# Side-chain swaps in a nanobody against adenosylcobinamide kinase

The target, adenosylcobinamide kinase from Actinomycetes: MKVLVTGGVRSGKSMHAEALLAPYDEVTYVAPGPVRDDADWAARVAAHQARRPVSWTTLETGDLVHALRRPGPVLVDCLGTWLTRFVDDAAMWDARVEDVGAYVEEEVDAAVRSMGDDVVLVTNEVGFGVVPEHRSGRVFRDLLGTVNQRFAAACDEVHLVVAGRVLKL

The starting nanobody: QWQLVESGGGLVQAGGSLRLSCTASGFIFSEHNMGWYRQTAGNEREWVAFISPSGFALYADSVKGRFTISRDNAKNTVYLQMNSLKPEDTAVYYCAAIDLANGRTSWGQGTPVTVSS

Folding the sequences together gives this model.
Amino acid sequence: MKVLVTGGVRSGKSMHAEALLAPYDEVTYVAPGPVRDDADWAARVAAHQARRPVSWTTLETGDLVHALRRPGPVLVDCLGTWLTRFVDDAAMWDARVEDVGAYVEEEVDAAVRSMGDDVVLVTNEVGFGVVPEHRSGRVFRDLLGTVNQRFAAACDEVHLVVAGRVLKL
Amino acid sequence: QWQLVESGGGLVQAGGSLRLSCTASGFIFSEHNMGWYRQTAGNEREWVAFISPSGFALYADSVKGRFTISRDNAKNTVYLQMNSLKPEDTAVYYCAAIDLANGRTSWGQGTPVTVSS
């Protein structure tokens, strides 16, 4: 089953996504966001890993196509941090919006084609006040909206998490 | 180690053409997004063209219709055919391999292109 889990900051969406895959012994947990080289980041990463079963594999990568081809269930947390990293790596935030859009959509389409049978994708709901640290906040919101729509169209279910409560759309 | 070696730069008259080549080694070329970037003195590198593993190509607005990116996966080579060159195209051109797994970009040494009026 393919599920997109969305919601605002601190909504409980990550815990809900993990609960959906809790019955599996072997899950690939994908952390696609930027990697930071400081102690606070390392502590947050360690705390997140400690919450998950030891049998789950953590994969820190921005390469969603490769990550989604892995056998067995995959949990991606989250598409918002992936998008930031994907555009940053190619230095495309200052490109025309149509070109940044095409760059993102080509990779999303390839990632969708790479999804296996059991996938959970965590993302942010645009319009819930999610503001990236990037100067192109409006462009980011438009791109993430498109990313969410493309992945949602390939999923069986979309779950909205608000204050720890789940609405299946 | 990832290595990228550009060639084909030089001096050309406005309206002329050049073909840049970039040969890659140290990674599975056919699985990676490739790009061309350019830099003028005192400025940041700017994106010029992109090509996906499947051959989907994208161009900066300033070069659309004049430049063509292509790849030959058997030769581990990406190309930039530059036609109708303008003095504004004068820059050092860099080949790039986008390393999504490690969150970085590997660069070639650059090849200078000068377009005279």

Every structure and binding change described here is a computational prediction, not an experimental observation. Numbering runs sequentially along each chain rather than by an antibody scheme, and residues belong to the binder unless marked as the target's.

The site mixes nonpolar surface, from target F86, A90, M92, A102 and Y103, with charged groups such as target D63, R85, D89, R96, D99 and E106. In the binder's CDR2 loop, F50, F56 and L58 lie along the target helix spanning D99 to E106. In CDR3, I98 rests on target A90, L100 reaches target G62, D63 and F86, and T105 hydrogen-bonds to the backbone of target D89. Framework residues Y37, W47, D61 and K64 meet the target between A90 and D99.

Each design is built on the running best, initially the starting nanobody, and compared with it.

## N33->L/L100->F

In the N33->L/L100->F variant, predicted recognition of the target is far poorer than in the running best. N33, in CDR1, only grazes target F86 and E107, whereas L100 nestles against target D63 and F86. The variant has no reliable pose. A rigid ring may fit poorly in leucine's place, but the loss of the polar N33 could also matter.

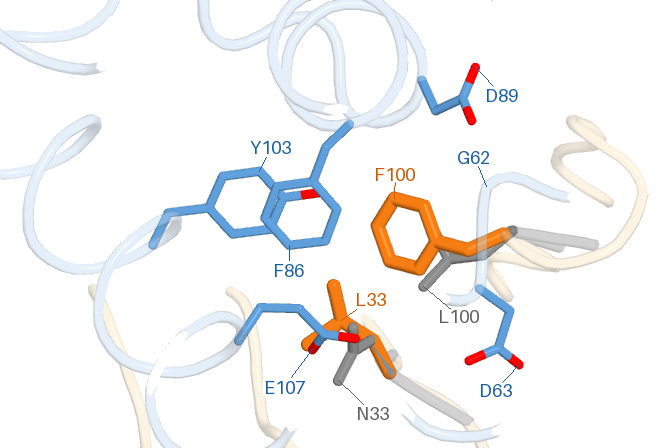
L100->F and N33->L laid onto the earlier pose, with old side chains gray, new ones orange and target residues, including D63, F86 and E107, blue. Each close-up shows one of several predicted models, with close polar atoms joined by dashes; some don't hold up in repeat predictions, and the text doesn't count them.

## F50->W/L58->G

F50->W/L58->G: a much worse binder, as modelled. Both original side chains touch target Y103, and L58 also covers target D99 and A102. Glycine removes that cover while tryptophan demands more room nearby. Either could spoil the fit, and the model cannot place the variant with confidence.

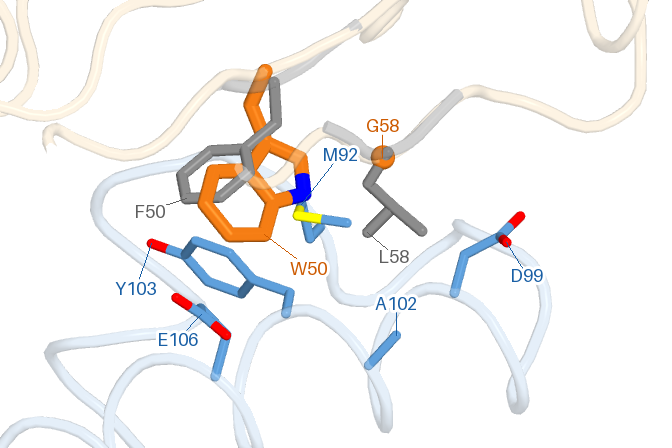
F50->W and L58->G superimposed on the earlier pose, near target M92, D99, A102 and Y103.

## N33->I/F56->L

Due to N33->I/F56->L, the predicted interaction is undermined. F56 lies against target E106, and leucine offers less flat surface to rest there, while isoleucine removes the polar group at position 33. With no dependable pose, neither swap can be singled out.

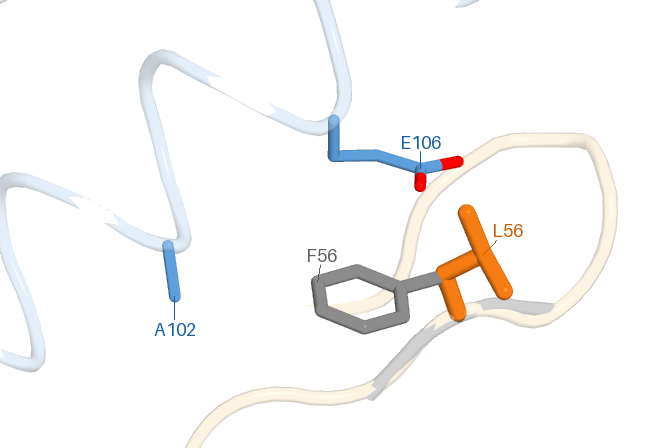
F56->L overlaid on the earlier pose, beside target A102 and E106.

## S52->I/G103->S

S52->I/G103->S strengthens predicted binding to the target. In CDR2, S52 hardly reaches target E106, but the larger isoleucine settles against it. In CDR3, serine turns glycine's glancing approach to target R85 and D89 into hydrogen bonds with both. Elsewhere, N33 gains a hydrogen bond to target Y103, and F50 meets target A90. Either swap may help by filling out a loose contact, and both are carried forward.

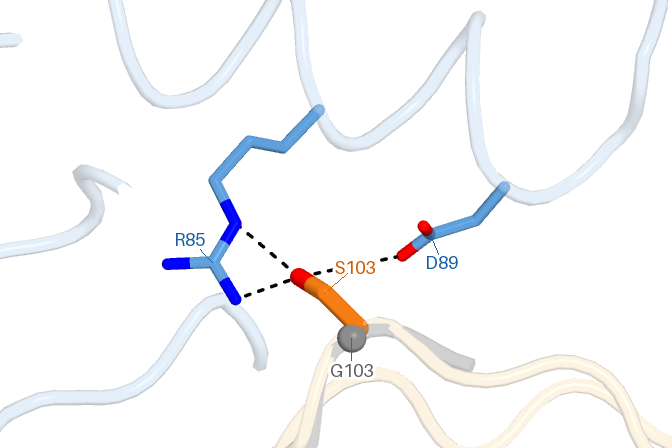
G103->S with target R85 and D89.

## S54->T/D99->T

For the S54->T/D99->T variant, computed affinity relative to the running best falls steeply. Binder S54 only brushes target E106, as binder D99 does target D89, and no trustworthy pose emerges. Such faint contacts do not explain the loss, though a branched threonine might disturb the shape of either loop.

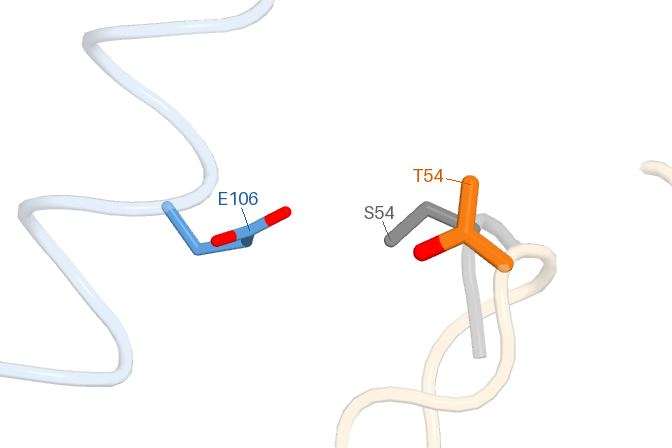
S54->T beside target E106.

## F56->W

Provided F56->W is present, the binder's hold on the target is expected to tighten greatly. Phenylalanine touches only target E106, whereas tryptophan spans target A102, Y103 and E106. L58 and I98 also pick up contacts with target A102 and A90, respectively, while W47 loses target A95. The broader ring probably buries more of the helix face. This single swap joins the running best.

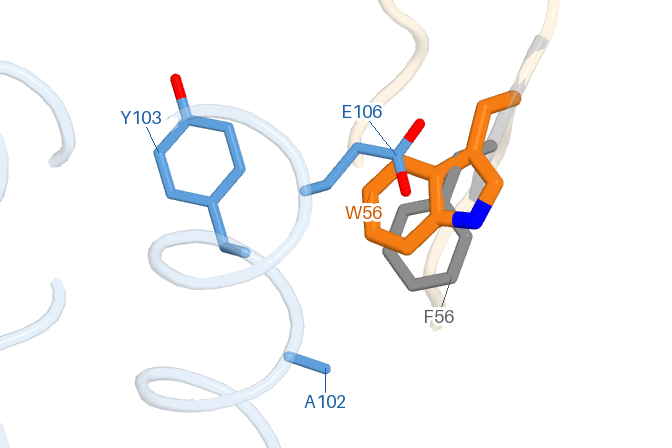
F56->W against target A102, Y103 and E106.

## L100->A/A101->S

In the L100->A/A101->S variant, modelled recognition is much poorer than in the running best. A100 keeps the backbone hydrogen bond to target G62 and the contact with target D63, but no longer reaches target F86. I52 also parts from target E106. Both swapped residues gain backbone hydrogen bonds to target R85, which suggests that these cannot make up for lost packing, although the serine's own effect is not separated.

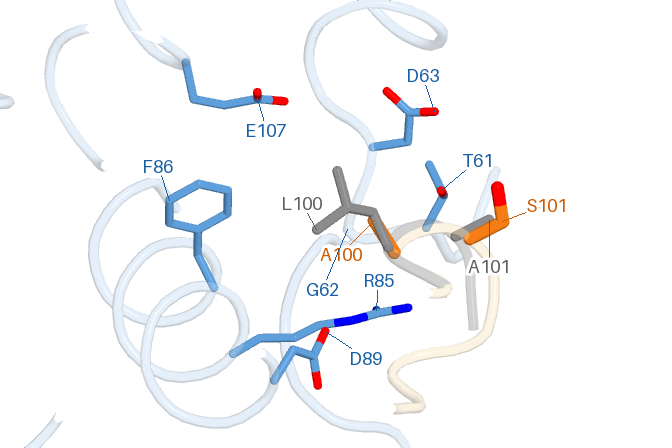
L100->A and A101->S among target G62, D63, R85 and F86.

## I98->N

I98->N sharply weakens predicted binding. Isoleucine sits against target D89 and A90. Asparagine instead hydrogen-bonds to target D89 and touches target M92 and W93 in a shifted pose, where Y37, W47 and L58 lose their respective packing against target A90, D99 and A102. A nonpolar side chain here appears to help seat the whole binder, a job the new hydrogen bond does not do.

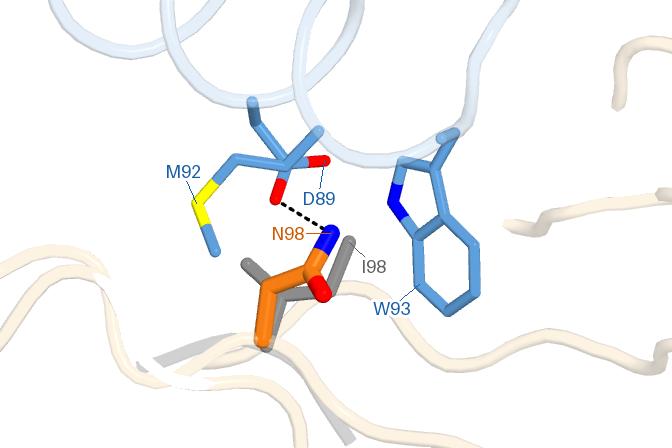
I98->N near target D89, M92 and W93, with the old binder laid onto the new pose.

## A57->T/N102->R

For the A57->T/N102->R variant, predicted affinity relative to the running best rises. Neither position makes a lasting target contact before or after, so the contacts offer no explanation. Added positive charge may suit this acid-rich site, or either swap may influence loop shape. Both are carried forward.

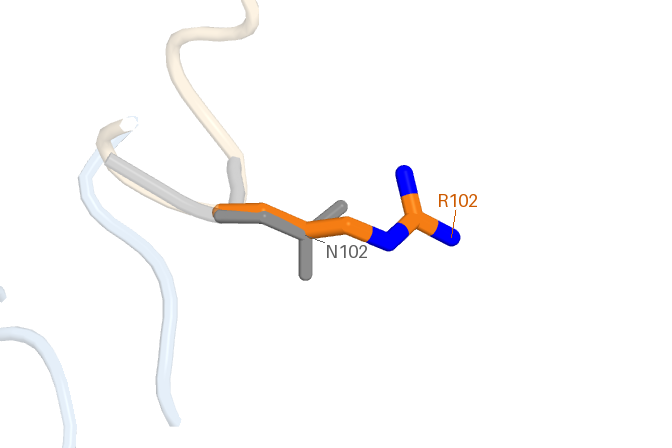
N102->R, with no target residue near enough to be drawn.

## W56->F/S103->G

With W56->F/S103->G present, the binder's hold is expected to loosen greatly. Phenylalanine retains target A102 and E106 but loses target Y103. Glycine gives up serine's packing against target R85, and A101 loses its backbone hydrogen bond to target G62. Since tryptophan helps on its own, its removal probably accounts for at least part of the drop.

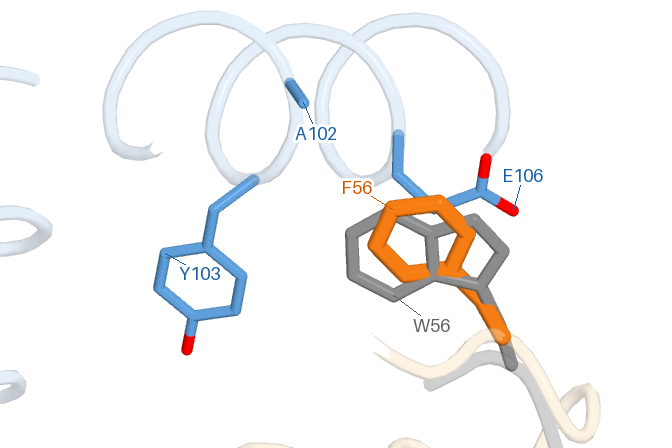
W56->F beside target A102, Y103 and E106.

## A101->N/T105->R

In the A101->N/T105->R variant, computed recognition is poorer than in the running best. N101 trades the backbone bond to target G62 for hydrogen bonds to target T61 and R85. R105 bonds to the backbone of target D88 as well as D89, and S103 gains a bond to target D89, but framework W107 loses its contact with target A91. Extra hydrogen bonds need not help, perhaps because polar groups must shed water to form them.

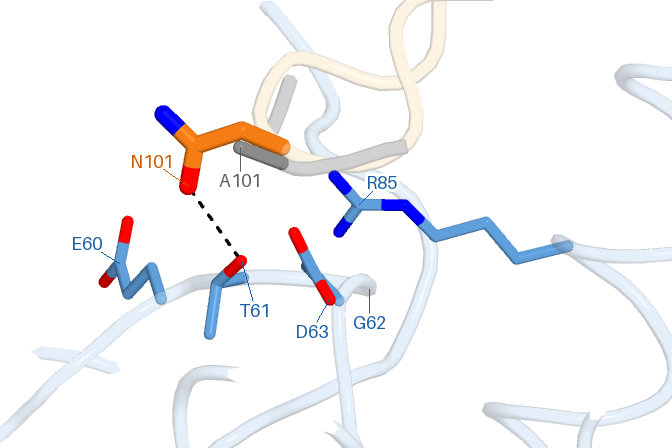
A101->N with target T61, G62, D63 and R85.

## L100->D/R104->Y

L100->D/R104->Y: a far worse binder by prediction, and one without a credible pose. Aspartate would bring a negative charge to where leucine touches the acidic D63 and aromatic F86 of the target, a likely mismatch with both. R104 only skims target D89, but losing its positive charge may also cost something.

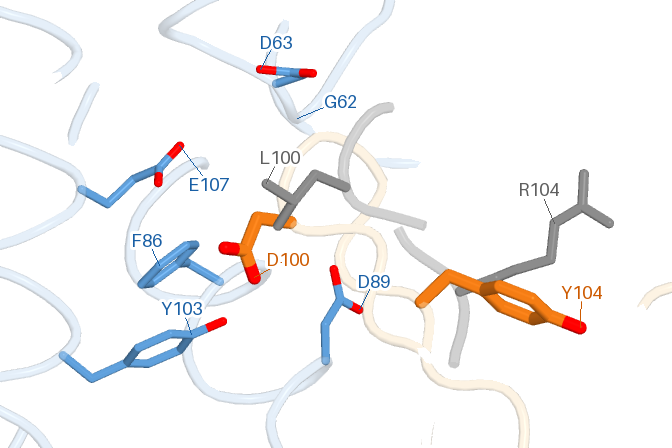
L100->D and R104->Y placed on the earlier pose, near target G62, D63, F86 and D89.

## W56->S/S103->R

Due to W56->S/S103->R, the modelled interaction is severely undermined. Serine is too small to reproduce tryptophan's cover of target A102, Y103 and E106, and arginine at binder position 103 would put a like charge beside target R85. Both are plausible causes, but the pose is too uncertain to tell them apart.

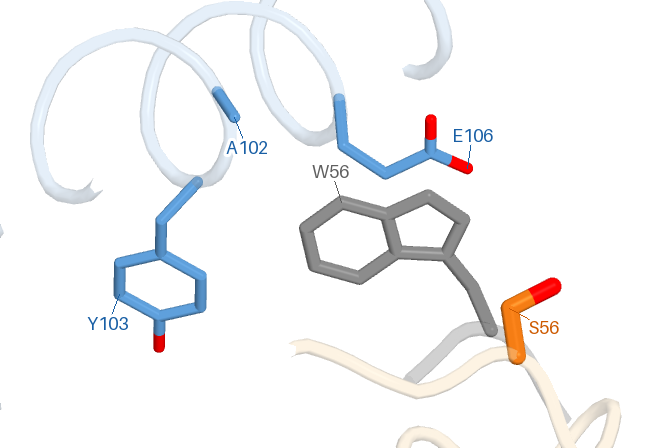
W56->S overlaid on the earlier pose, with target A102, Y103 and E106.

## F50->Y/R102->K

F50->Y/R102->K weakens computed binding to the target. Tyrosine keeps phenylalanine's contacts with target A90, M92 and Y103 and adds a hydrogen bond to the backbone of target A90. K102, like arginine, is positive and has no stable target partner. Burying a hydroxyl may cost more than its bond returns, but the contacts do not settle which swap is responsible.

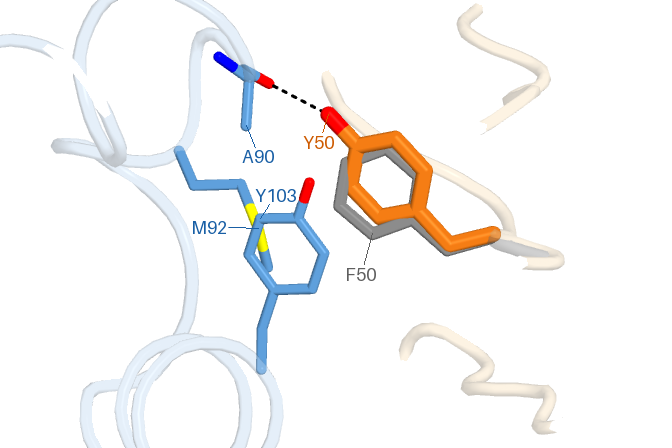
F50->Y among target A90, M92 and Y103.

## T105->N

For the T105->N variant, expected affinity relative to the running best falls. Asparagine preserves the hydrogen bond to the backbone of target D89. Nearby, A101 exchanges its backbone bond to target G62 for one to target R85, and S103 bonds to target R85 and D89. These changes give no clear cause, though threonine's compact, branched shape may support CDR3 better.

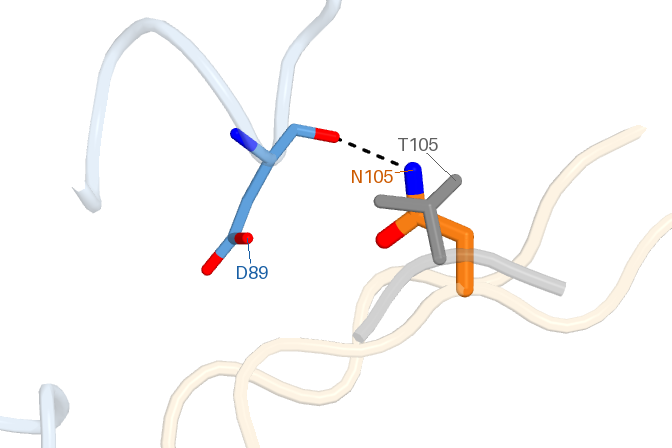
T105->N next to target D89.

## A101->G

With A101->G in place, the binder's predicted grip holds about steady. The backbone hydrogen bond to target G62 disappears, leaving only light contact with target E60 through D63. Neither that bond nor alanine's methyl group seems essential. The running best keeps alanine.

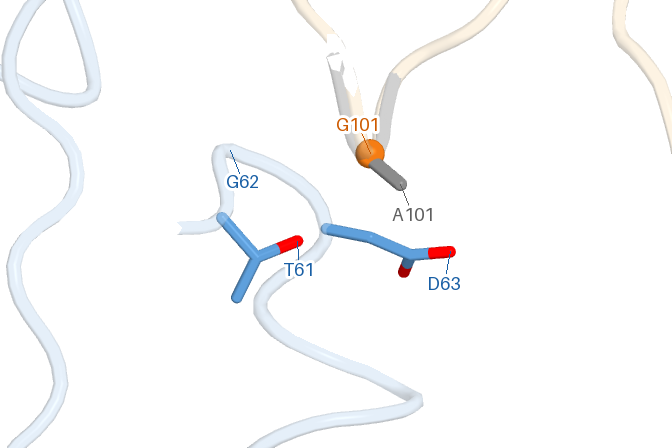
A101->G beside target T61, G62 and D63.

## S54->D/S103->G

In the S54->D/S103->G variant, predicted recognition is far poorer than in the running best. S54 lies near target E106, so aspartate may be repelled there, and it finds no steady partner. G103 leaves target R85 and merely grazes target V54 as the pose shifts. D61 and I98 also lose their packing against target R96 and D89, respectively. Either swap could drive the displacement.

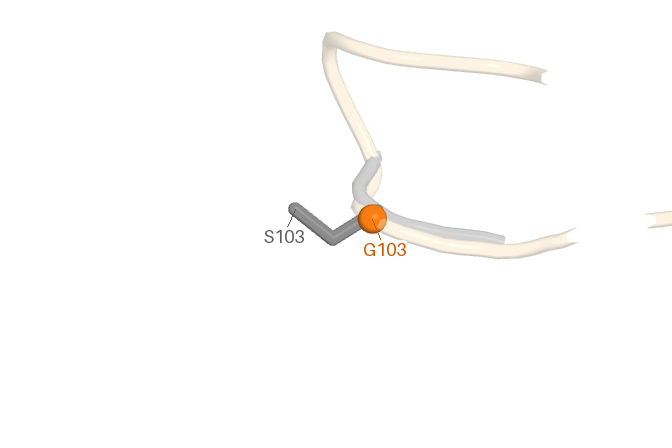
S103->G, with the old binder laid onto the new pose and no target residue close enough to be drawn.

## A101->Y

A101->Y: essentially no change in modelled binding. Tyrosine lies against target L59, T61, D63 and H66 and makes a backbone hydrogen bond to target T61, but both it and L100 lose their backbone bonds to target G62. The gains and losses may cancel, and the swap is not carried forward.

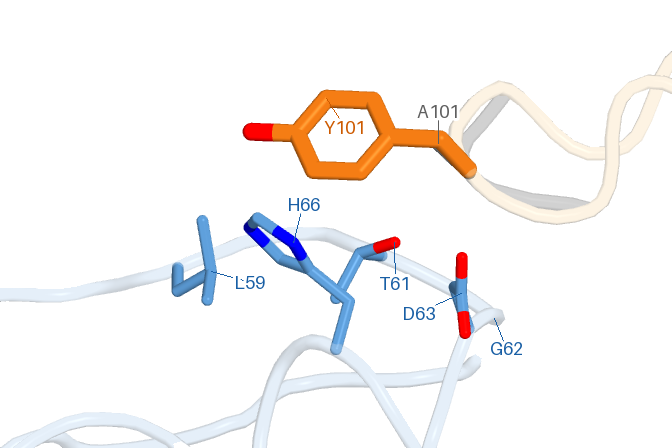
A101->Y with target L59, T61, G62, D63 and H66.

## The best design overall

The best design carries S52->I/F56->W/A57->T/N102->R/G103->S. It is predicted to bind far better than the starting nanobody, and its interface is modelled with confidence.

Its sequence: QWQLVESGGGLVQAGGSLRLSCTASGFIFSEHNMGWYRQTAGNEREWVAFIIPSGWTLYADSVKGRFTISRDNAKNTVYLQMNSLKPEDTAVYYCAAIDLARSRTSWGQGTPVTVSS

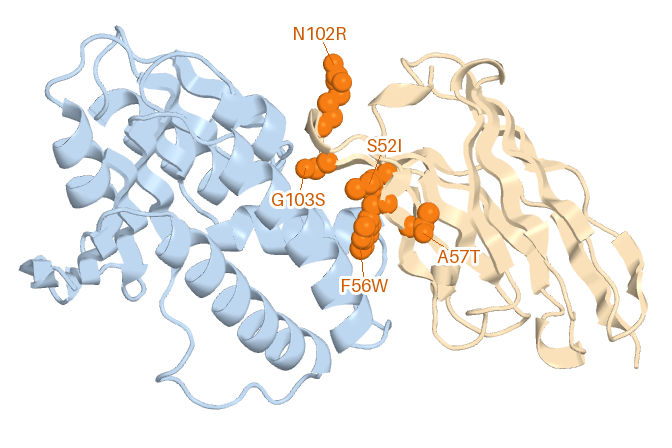
The whole final complex, with the target pale blue, the binder pale orange and side chains that differ from the start as orange spheres.

## What this target wants from a binder

The predictions favor broad nonpolar cover of the target helix bearing A102, Y103 and E106. Tryptophan at binder position 56 is the best-supported choice, accompanied by F50, I52 and L58. In CDR3, they favor nonpolar I98 against target A90, leucine at 100 reaching target F86, and threonine over asparagine at 105. The case for F50, L58 and L100 rests on paired swaps.

Around this core, the favored design has a small polar S103 beside target R85 and a hydrogen bond from N33 to target Y103. I52 and S103 are supported only as a pair, as are T57 and R102, which make no steady contact. Framework Y37, W47 and W107 add aromatic packing on target A90, M92 and A91, respectively, and D61 forms a salt bridge with target R96, though none of these is varied. Position 101 is permissive, accepting glycine or tyrosine with little predicted change.

The predictions argue against shrinking positions 56, 58 or 100, making position 98 polar, or placing like charges beside target D63, R85 or E106. They also caution against trading packing for hydrogen bonds, since several designs gain polar contacts and are still predicted to bind less well.